Interviewer: The target is an HPr family phosphocarrier protein from Clostridia.

Target sequence: MVTEKFTVKNEQGLHMRPAGVLSKAAAKYPCEVKLNVGDKQINAKSIMMIIGGCIKCGMEVEVVCNGEQETECLAELKELFLSGFGE

Starting antibody Fv, numbered sequentially along its heavy (H:) and light (L:) chains: VH: QVQLVQSGAEVKKPGSSVKVSCKASGYTFNDYIMHWVRQAPGQGLEWIGWIAPVYGVAEYNEKFKGKATITADESTNTAYMELSSLRSEDTAVYYCARELLPGYFDYWGQGTLVTVSS VL: DIQMTQSPSTLSASVGDRVTITCRSSQSLSYLLDSNALEWYQQKPGKAPKLLIYKASSLQSGVPARFSGSGSGTEFTLTISSLQPDDFATYYCFQDYHYPFTFGQGTKVEVK

Predicted complex (target, then binder):
Amino acid sequence: MVTEKFTVKNEQGLHMRPAGVLSKAAAKYPCEVKLNVGDKQINAKSIMMIIGGCIKCGMEVEVVCNGEQETECLAELKELFLSGFGE
Amino acid sequence: QVQLVQSGAEVKKPGSSVKVSCKASGYTFNDYIMHWVRQAPGQGLEWIGWIAPVYGVAEYNEKFKGKATITADESTNTAYMELSSLRSEDTAVYYCARELLPGYFDYWGQGTLVTVSS
Amino acid sequence: DIQMTQSPSTLSASVGDRVTITCRSSQSLSYLLDSNALEWYQQKPGKAPKLLIYKASSLQSGVPARFSGSGSGTEFTLTISSLQPDDFATYYCFQDYHYPFTFGQGTKVEVK
């Protein structure tokens, strides 16, 4: 299990485009991928759960990767969070 | 086979409200976001908002906040949009659309004409 | 709000013509190196819109190969290489980069 925290920088949060980019990236990996946001635990492989989590600009998100390729998965997701999902 | 079937046309007086339904079939309703788009007569398309049915969470175009209320009933696989305080400028065809991927509306309802006149 | 401006508003063409429609956004729609939050929709009278192109240049399954999309950033083009009778319709660009999501005003392609 590997984890890292990121602050969401997207002006409109993890809306449709970043949620789609994030879920697509997470789905490439066999490990379990979760986002902890406040008291919510969100399946990062589901665009619906990311969007419905109402993850706003300035919120802290803990990314949790657990299983095979967890380190590679977290490294890719880190690049996405730091780049603002290309926004 | 995916289908989105909307409720029938409505004629309303100014100041009243209307609730348009969009019944989904042929797919897992909770797995997809549903959008609402309108088109005034002879005009272009305008995005209203969306709902994630599994959570009942909706997002709105600021222009329609206070005008439109988007809801879903998971038990009947039906999305709803209610328009309040109707005015003549609310006359339009209202579409529901399923989003497969961001910006990718693969299935649309047939449209519901709402006419607001005295 | 991101403004989407299509050009021309109306286009008269004959079957077999090459048709080009331009869409310009008031800000960049680029969100990854090769990804732009821009779609093209076709609409015929009395019908719901139909997706043609997503991510600016990706052709939707079942859409004829004569349709293509190009461009990036703030300027995008829909091209019909050889117009067919079925292609007389109104075309809309759409951005899903930022809320509110917005359509262009439309381009009506009509028979000459």

Designer: All structures and outcomes here are computed, not measured, and come from scoring predicted interfaces.

Interviewer: What happens in the first trial, H:P53T+L:D96E?

Designer: H:P53 only grazes target M48, while L:D96 forms a salt bridge with target R17. The pair is predicted to weaken binding greatly, and no reliable pose emerges. Glutamate keeps the charge, so its extra length or the loss of proline's rigidity may be responsible.

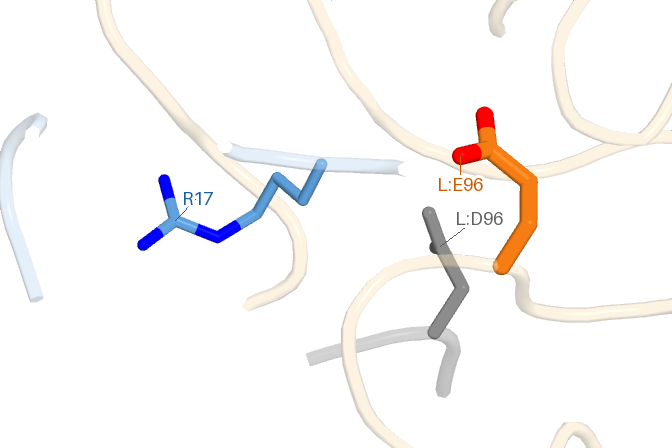
L:D96E beside target R17, with the old side chain gray, the new one orange and the target blue. Dashes in these pictures mark polar contacts in a single prediction; the text counts only contacts that most of the models share.

Interviewer: What about L:Y31N+L:L32F?

Designer: L:Y31 hydrogen-bonds to target R17 and lies against target V21 and G86; L:L32 also meets V21. This variant is far inferior to the start by the score. It cannot be placed with confidence, perhaps because asparagine covers too little surface or phenylalanine crowds the site.

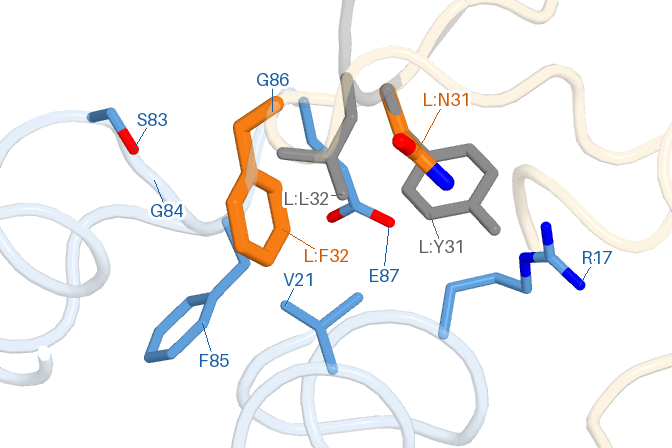
L:Y31N+L:L32F overlaid on the earlier pose, near target R17, V21 and G86.

Interviewer: And H:Y55F+L:L32R?

Designer: H:Y55 rests on target M49 and G52, and L:L32 on target V21. These replacements are expected to reduce affinity sharply, leaving the pose uncertain. Arginine may suit that nonpolar contact poorly, though the missing tyrosine hydroxyl could also matter.

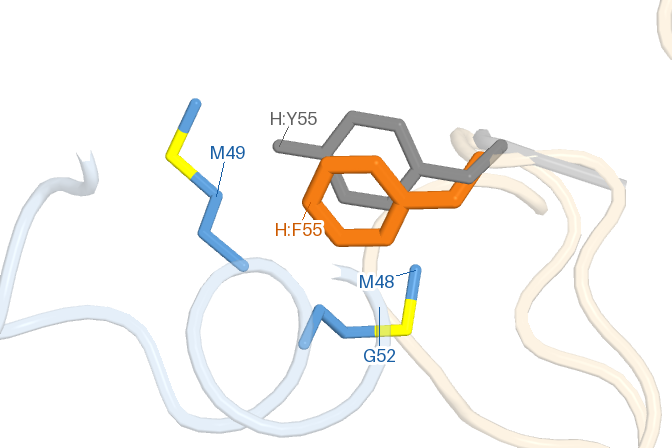
H:Y55F overlaid on the earlier pose, near target M48, M49 and G52.

Interviewer: How does H:Y55D+L:Y31L fare?

Designer: This removes the tyrosines covering target M49 and G52 on one side, and target R17 and V21 on the other. It is predicted to weaken binding severely, so the start remains the running best. There is no dependable pose to inspect, but losing both rings plausibly costs packing.

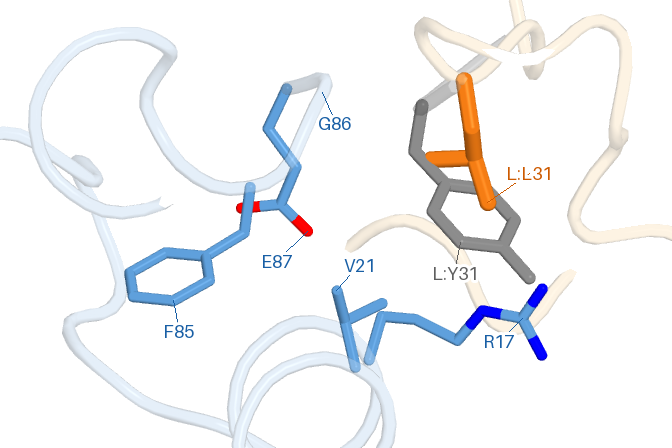
L:Y31L overlaid on the earlier pose, near target R17, V21 and G86.

Interviewer: What does L:S35D+L:H98R do?

Designer: L:S35 has no lasting target contact, and L:H98 sits against target Q12. The pair is expected to enhance affinity and becomes the running best. L:R98 still meets Q12, and L:D35 makes no steady contact, though contacts elsewhere rearrange. Arginine may complement the nearby acidic target E11, but neither replacement can be credited alone.

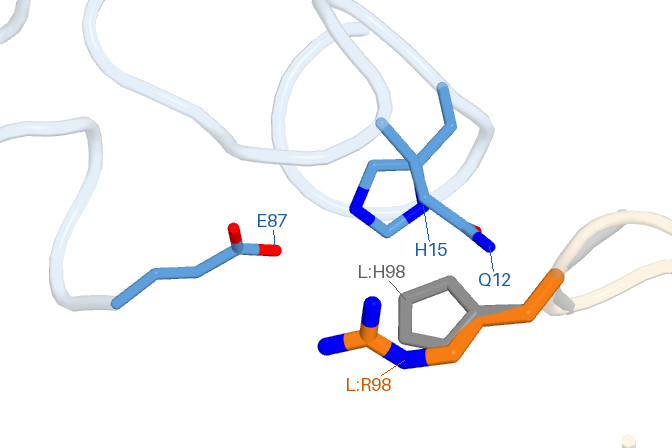
L:H98R near target Q12, H15 and E87, with the old binder overlaid on the new pose.

Interviewer: From there, what about H:Y55K+L:R98L?

Designer: H:Y55 now spans target K40, I42, M49, G52 and G53, while L:R98 touches target Q12. The score is essentially unchanged, and the running best stays. H:K55 retains M49 and G52, and L:L98 retains Q12. The pose shifts, bringing H:I33 and H:W50 onto target M16, which may offset the lost contacts.

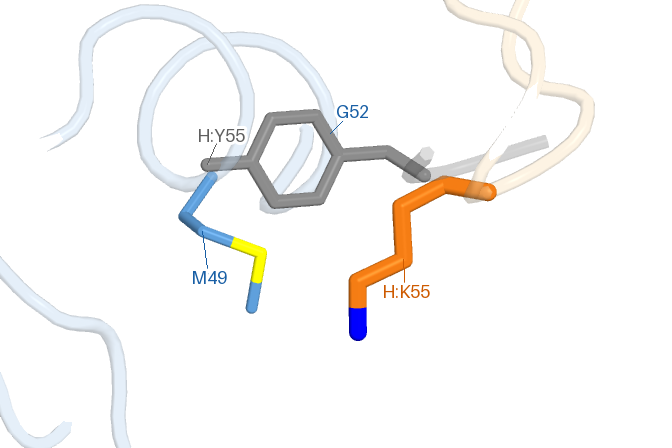
H:Y55K near target M49 and G52, with the old binder overlaid on the new pose.

Interviewer: How about H:L100I+L:L32Y?

Designer: H:L100 just brushes target M48, and L:L32 leans on target V21. By the score, the result is far inferior, with no trustworthy pose. The tyrosine may be too bulky, or isoleucine's branching near the backbone may disturb CDR-H3.

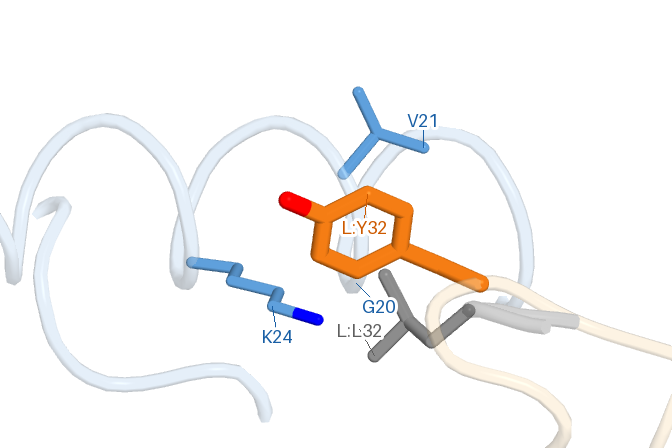
L:L32Y overlaid on the earlier pose, near target G20, V21 and K24.

Interviewer: What follows from L:Y31L+L:L32D?

Designer: L:Y31 now lies against target M16 and R17, with L:L32 on target V21. Predicted binding is about the same, so neither replacement is kept. L:L31 preserves both contacts, suggesting that a ring is not essential there. L:D32 trades V21 for a salt bridge with target K24, while L:Y97 loses its hydrogen bond to R17. Gains and losses may cancel.

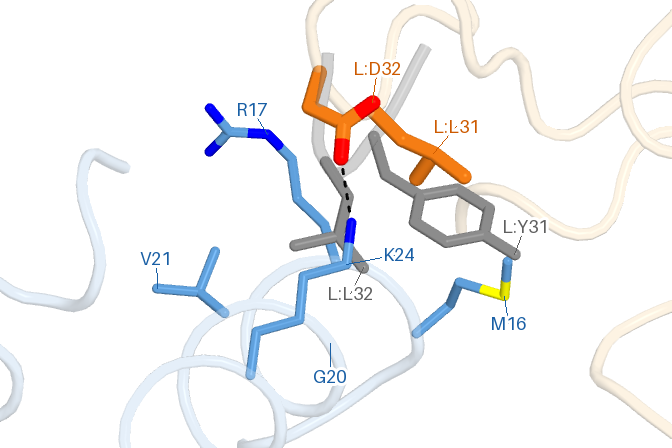
L:Y31L+L:L32D with target M16, R17, V21 and K24.

Interviewer: And H:E59Q+L:D96N?

Designer: H:E59 forms a salt bridge with target K56. L:D96, no longer paired with target R17, skims target M16. Exchanging these acids for amides is predicted to strengthen binding, and both replacements carry forward. H:Q59 grazes target C54, and L:N96 still skims M16. Elsewhere, H:I33 gains target G52, L:A37 gains M16 and L:Y99 gains target Q12, although L:Y97 loses its R17 hydrogen bond. Added packing and less charge beside methionine may outweigh the lost salt bridge.

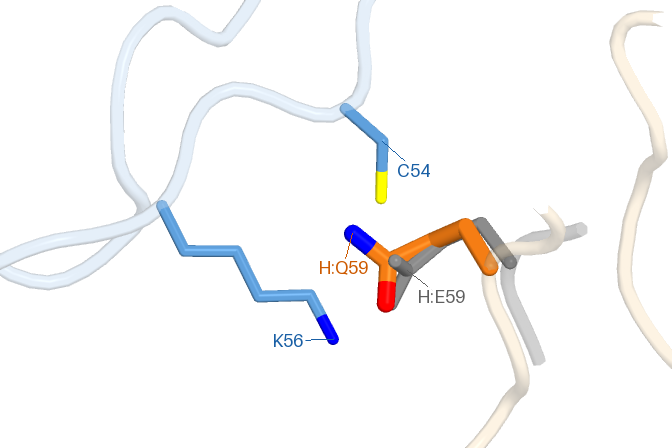
H:E59Q with target C54 and K56.

Interviewer: What happens with H:L100N+L:N96D?

Designer: H:L100 is in marginal contact with target M48, as is L:N96 with target M16. The pair is expected to reduce affinity greatly. Those faint contacts persist, but H:P102 loses target I47 and I51, and H:I33 loses target G52. The more polar loop residue or the restored charge may unsettle the neighboring hydrophobic packing.

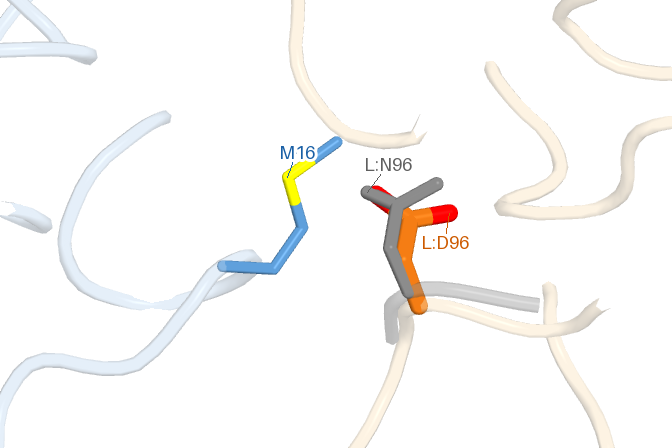
L:N96D with target M16.

Interviewer: And in the combination H:L100N+L:A37V?

Designer: H:L100 again starts at the edge of target M48, and L:A37 rests on target M16. This trial is inferior by the score. H:N100 has no steady contact, while L:V37 reaches both M16 and target R17, and L:Y31 loses M16. Both trials containing H:L100N fall behind, which hints that leucine supports the loop, without isolating its effect.

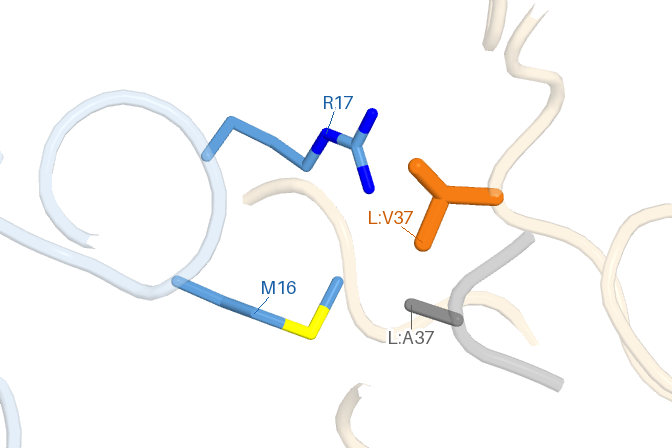
L:A37V with target M16 and R17.

Interviewer: What does H:Y55N+H:E99H give?

Designer: H:Y55 covers target K40, I42, G52 and G53, and H:E99 touches target M48. The change is predicted to weaken binding. In a shifted pose, H:H99 meets target M16, H:N55 hardly reaches M48 and G52, and H:W50 loses target G52 and C54. Asparagine is probably too small to cover that patch, though histidine may contribute to the shift.

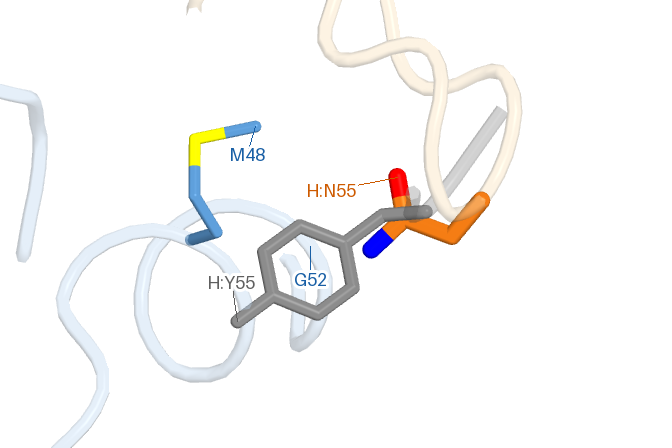
H:Y55N near target M48 and G52, with the old binder overlaid on the new pose.

Interviewer: How does H:A58T+L:L32R compare?

Designer: H:A58 lightly touches target C54, and L:L32 lies against target V21 and K24. It is far inferior by the score and yields no credible pose, like the earlier trial containing L:L32R. Repulsion from K24 is a plausible cause, although arginine never appears alone.

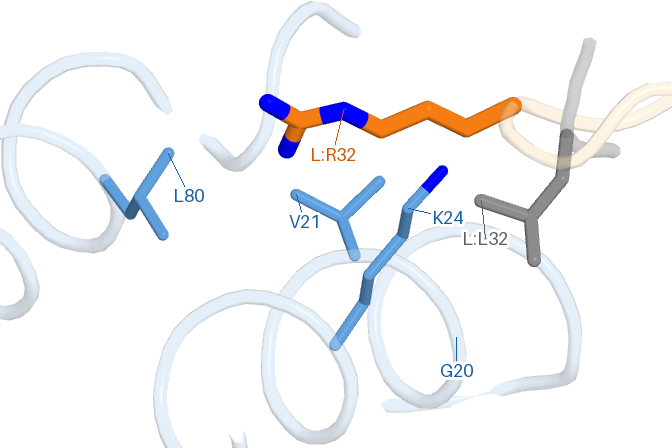
L:L32R overlaid on the earlier pose, near target G20, V21 and K24.

Interviewer: What about H:D31Q+L:Y31Q?

Designer: H:D31 grazes target M49, while L:Y31 covers target M16 and R17. These replacements are expected to reduce affinity substantially. H:Q31 remains peripheral, L:Q31 keeps only M16, and H:P102 loses target I51. Since leucine holds both contacts in place of L:Y31, nonpolar bulk may be what glutamine lacks.

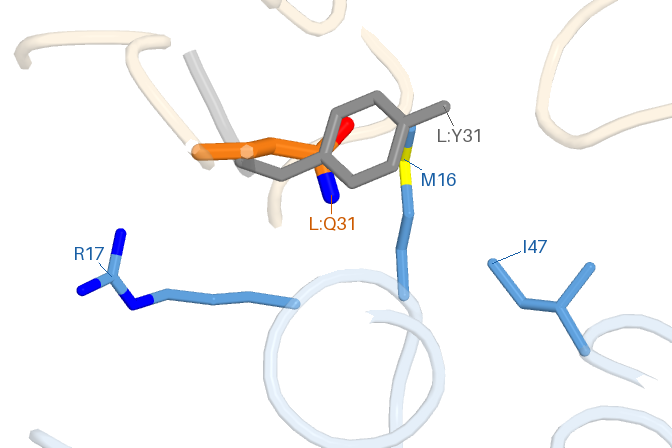
L:Y31Q with target M16, R17 and I47.

Interviewer: And H:W50F+H:Y55W?

Designer: H:W50 sits on target I51, G52 and C54, and H:Y55 on target K40, I42, G52 and G53. The pair is predicted to strengthen binding greatly and becomes the running best. Both new rings keep those contacts, and H:W55 adds target M49. Glycines leave the helix surface open to a broad, flat ring, so tryptophan may cover it better while phenylalanine fits more easily alongside. Their separate contributions are unknown.

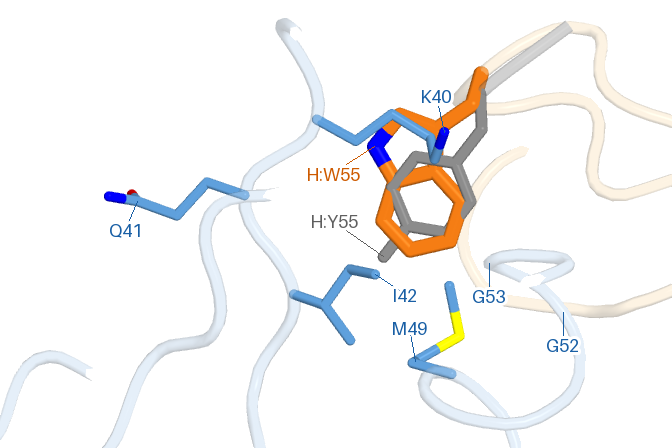
H:Y55W with target K40, I42, M49, G52 and G53.

Interviewer: What does L:A37E+L:Y99N do?

Designer: L:A37 touches target M16, and L:Y99 lies against target Q12, with a backbone hydrogen bond between them. The variant is far inferior by the score, and its placement is unresolved. Glutamate may bring an unwelcome charge beside methionine, while asparagine may give up the ring's packing.

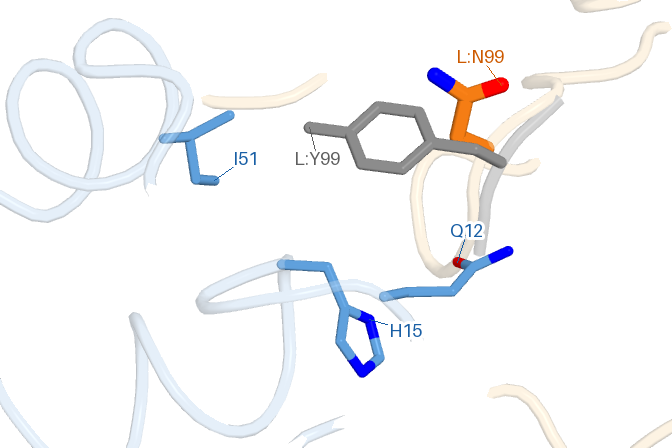
L:Y99N overlaid on the earlier pose, near target Q12, H15 and I51.

Interviewer: Which design is best overall?

Designer: The one carrying H:W50F+H:Y55W+H:E59Q+L:S35D+L:D96N+L:H98R. It is far superior to the start by the score, with a confidently predicted interface.

Its sequence: VH: QVQLVQSGAEVKKPGSSVKVSCKASGYTFNDYIMHWVRQAPGQGLEWIGFIAPVWGVAQYNEKFKGKATITADESTNTAYMELSSLRSEDTAVYYCARELLPGYFDYWGQGTLVTVSS VL: DIQMTQSPSTLSASVGDRVTITCRSSQSLSYLLDDNALEWYQQKPGKAPKLLIYKASSLQSGVPARFSGSGSGTEFTLTISSLQPDDFATYYCFQNYRYPFTFGQGTKVEVK

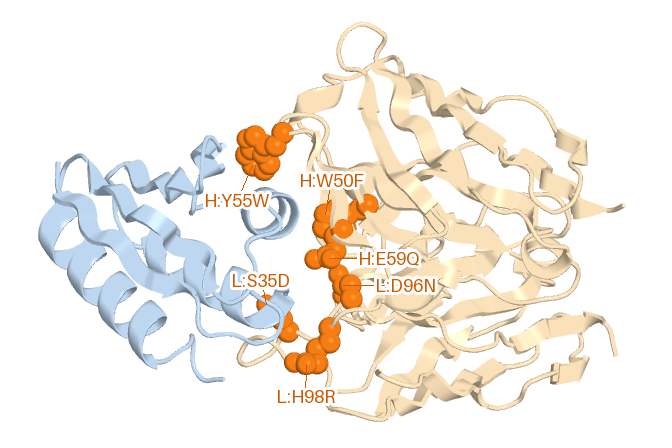
The whole final complex, with the target pale blue, the binder pale orange and side chains that differ from the start as orange spheres.

Interviewer: What does this target want from a binder?

Designer: The predictions favor nonpolar cover over target M16 and the stretch from I47 to C54. H:P102 and H:I33 provide compact packing, while the aromatic pair H:F50 and H:W55 surrounds target G52. Neutral amides are favored together at H:59 and L:96.

On the light chain, the models favor tyrosine or leucine at L:31 against target M16 and R17, a small residue at L:37, and leucine at L:32, where aspartate facing target K24 is tolerated alongside L:L31. L:Y97 and L:Y99 make backbone hydrogen bonds with target H15 and Q12. L:R98 forms a salt bridge with target E11, though leucine there is tolerated in an earlier pairing.

The predictions disfavor arginine or aromatic rings at L:32, amides at L:31, short polar side chains at H:55, and replacing H:L100. Each of these preferences is inferred from paired replacements, so it may depend on the partner.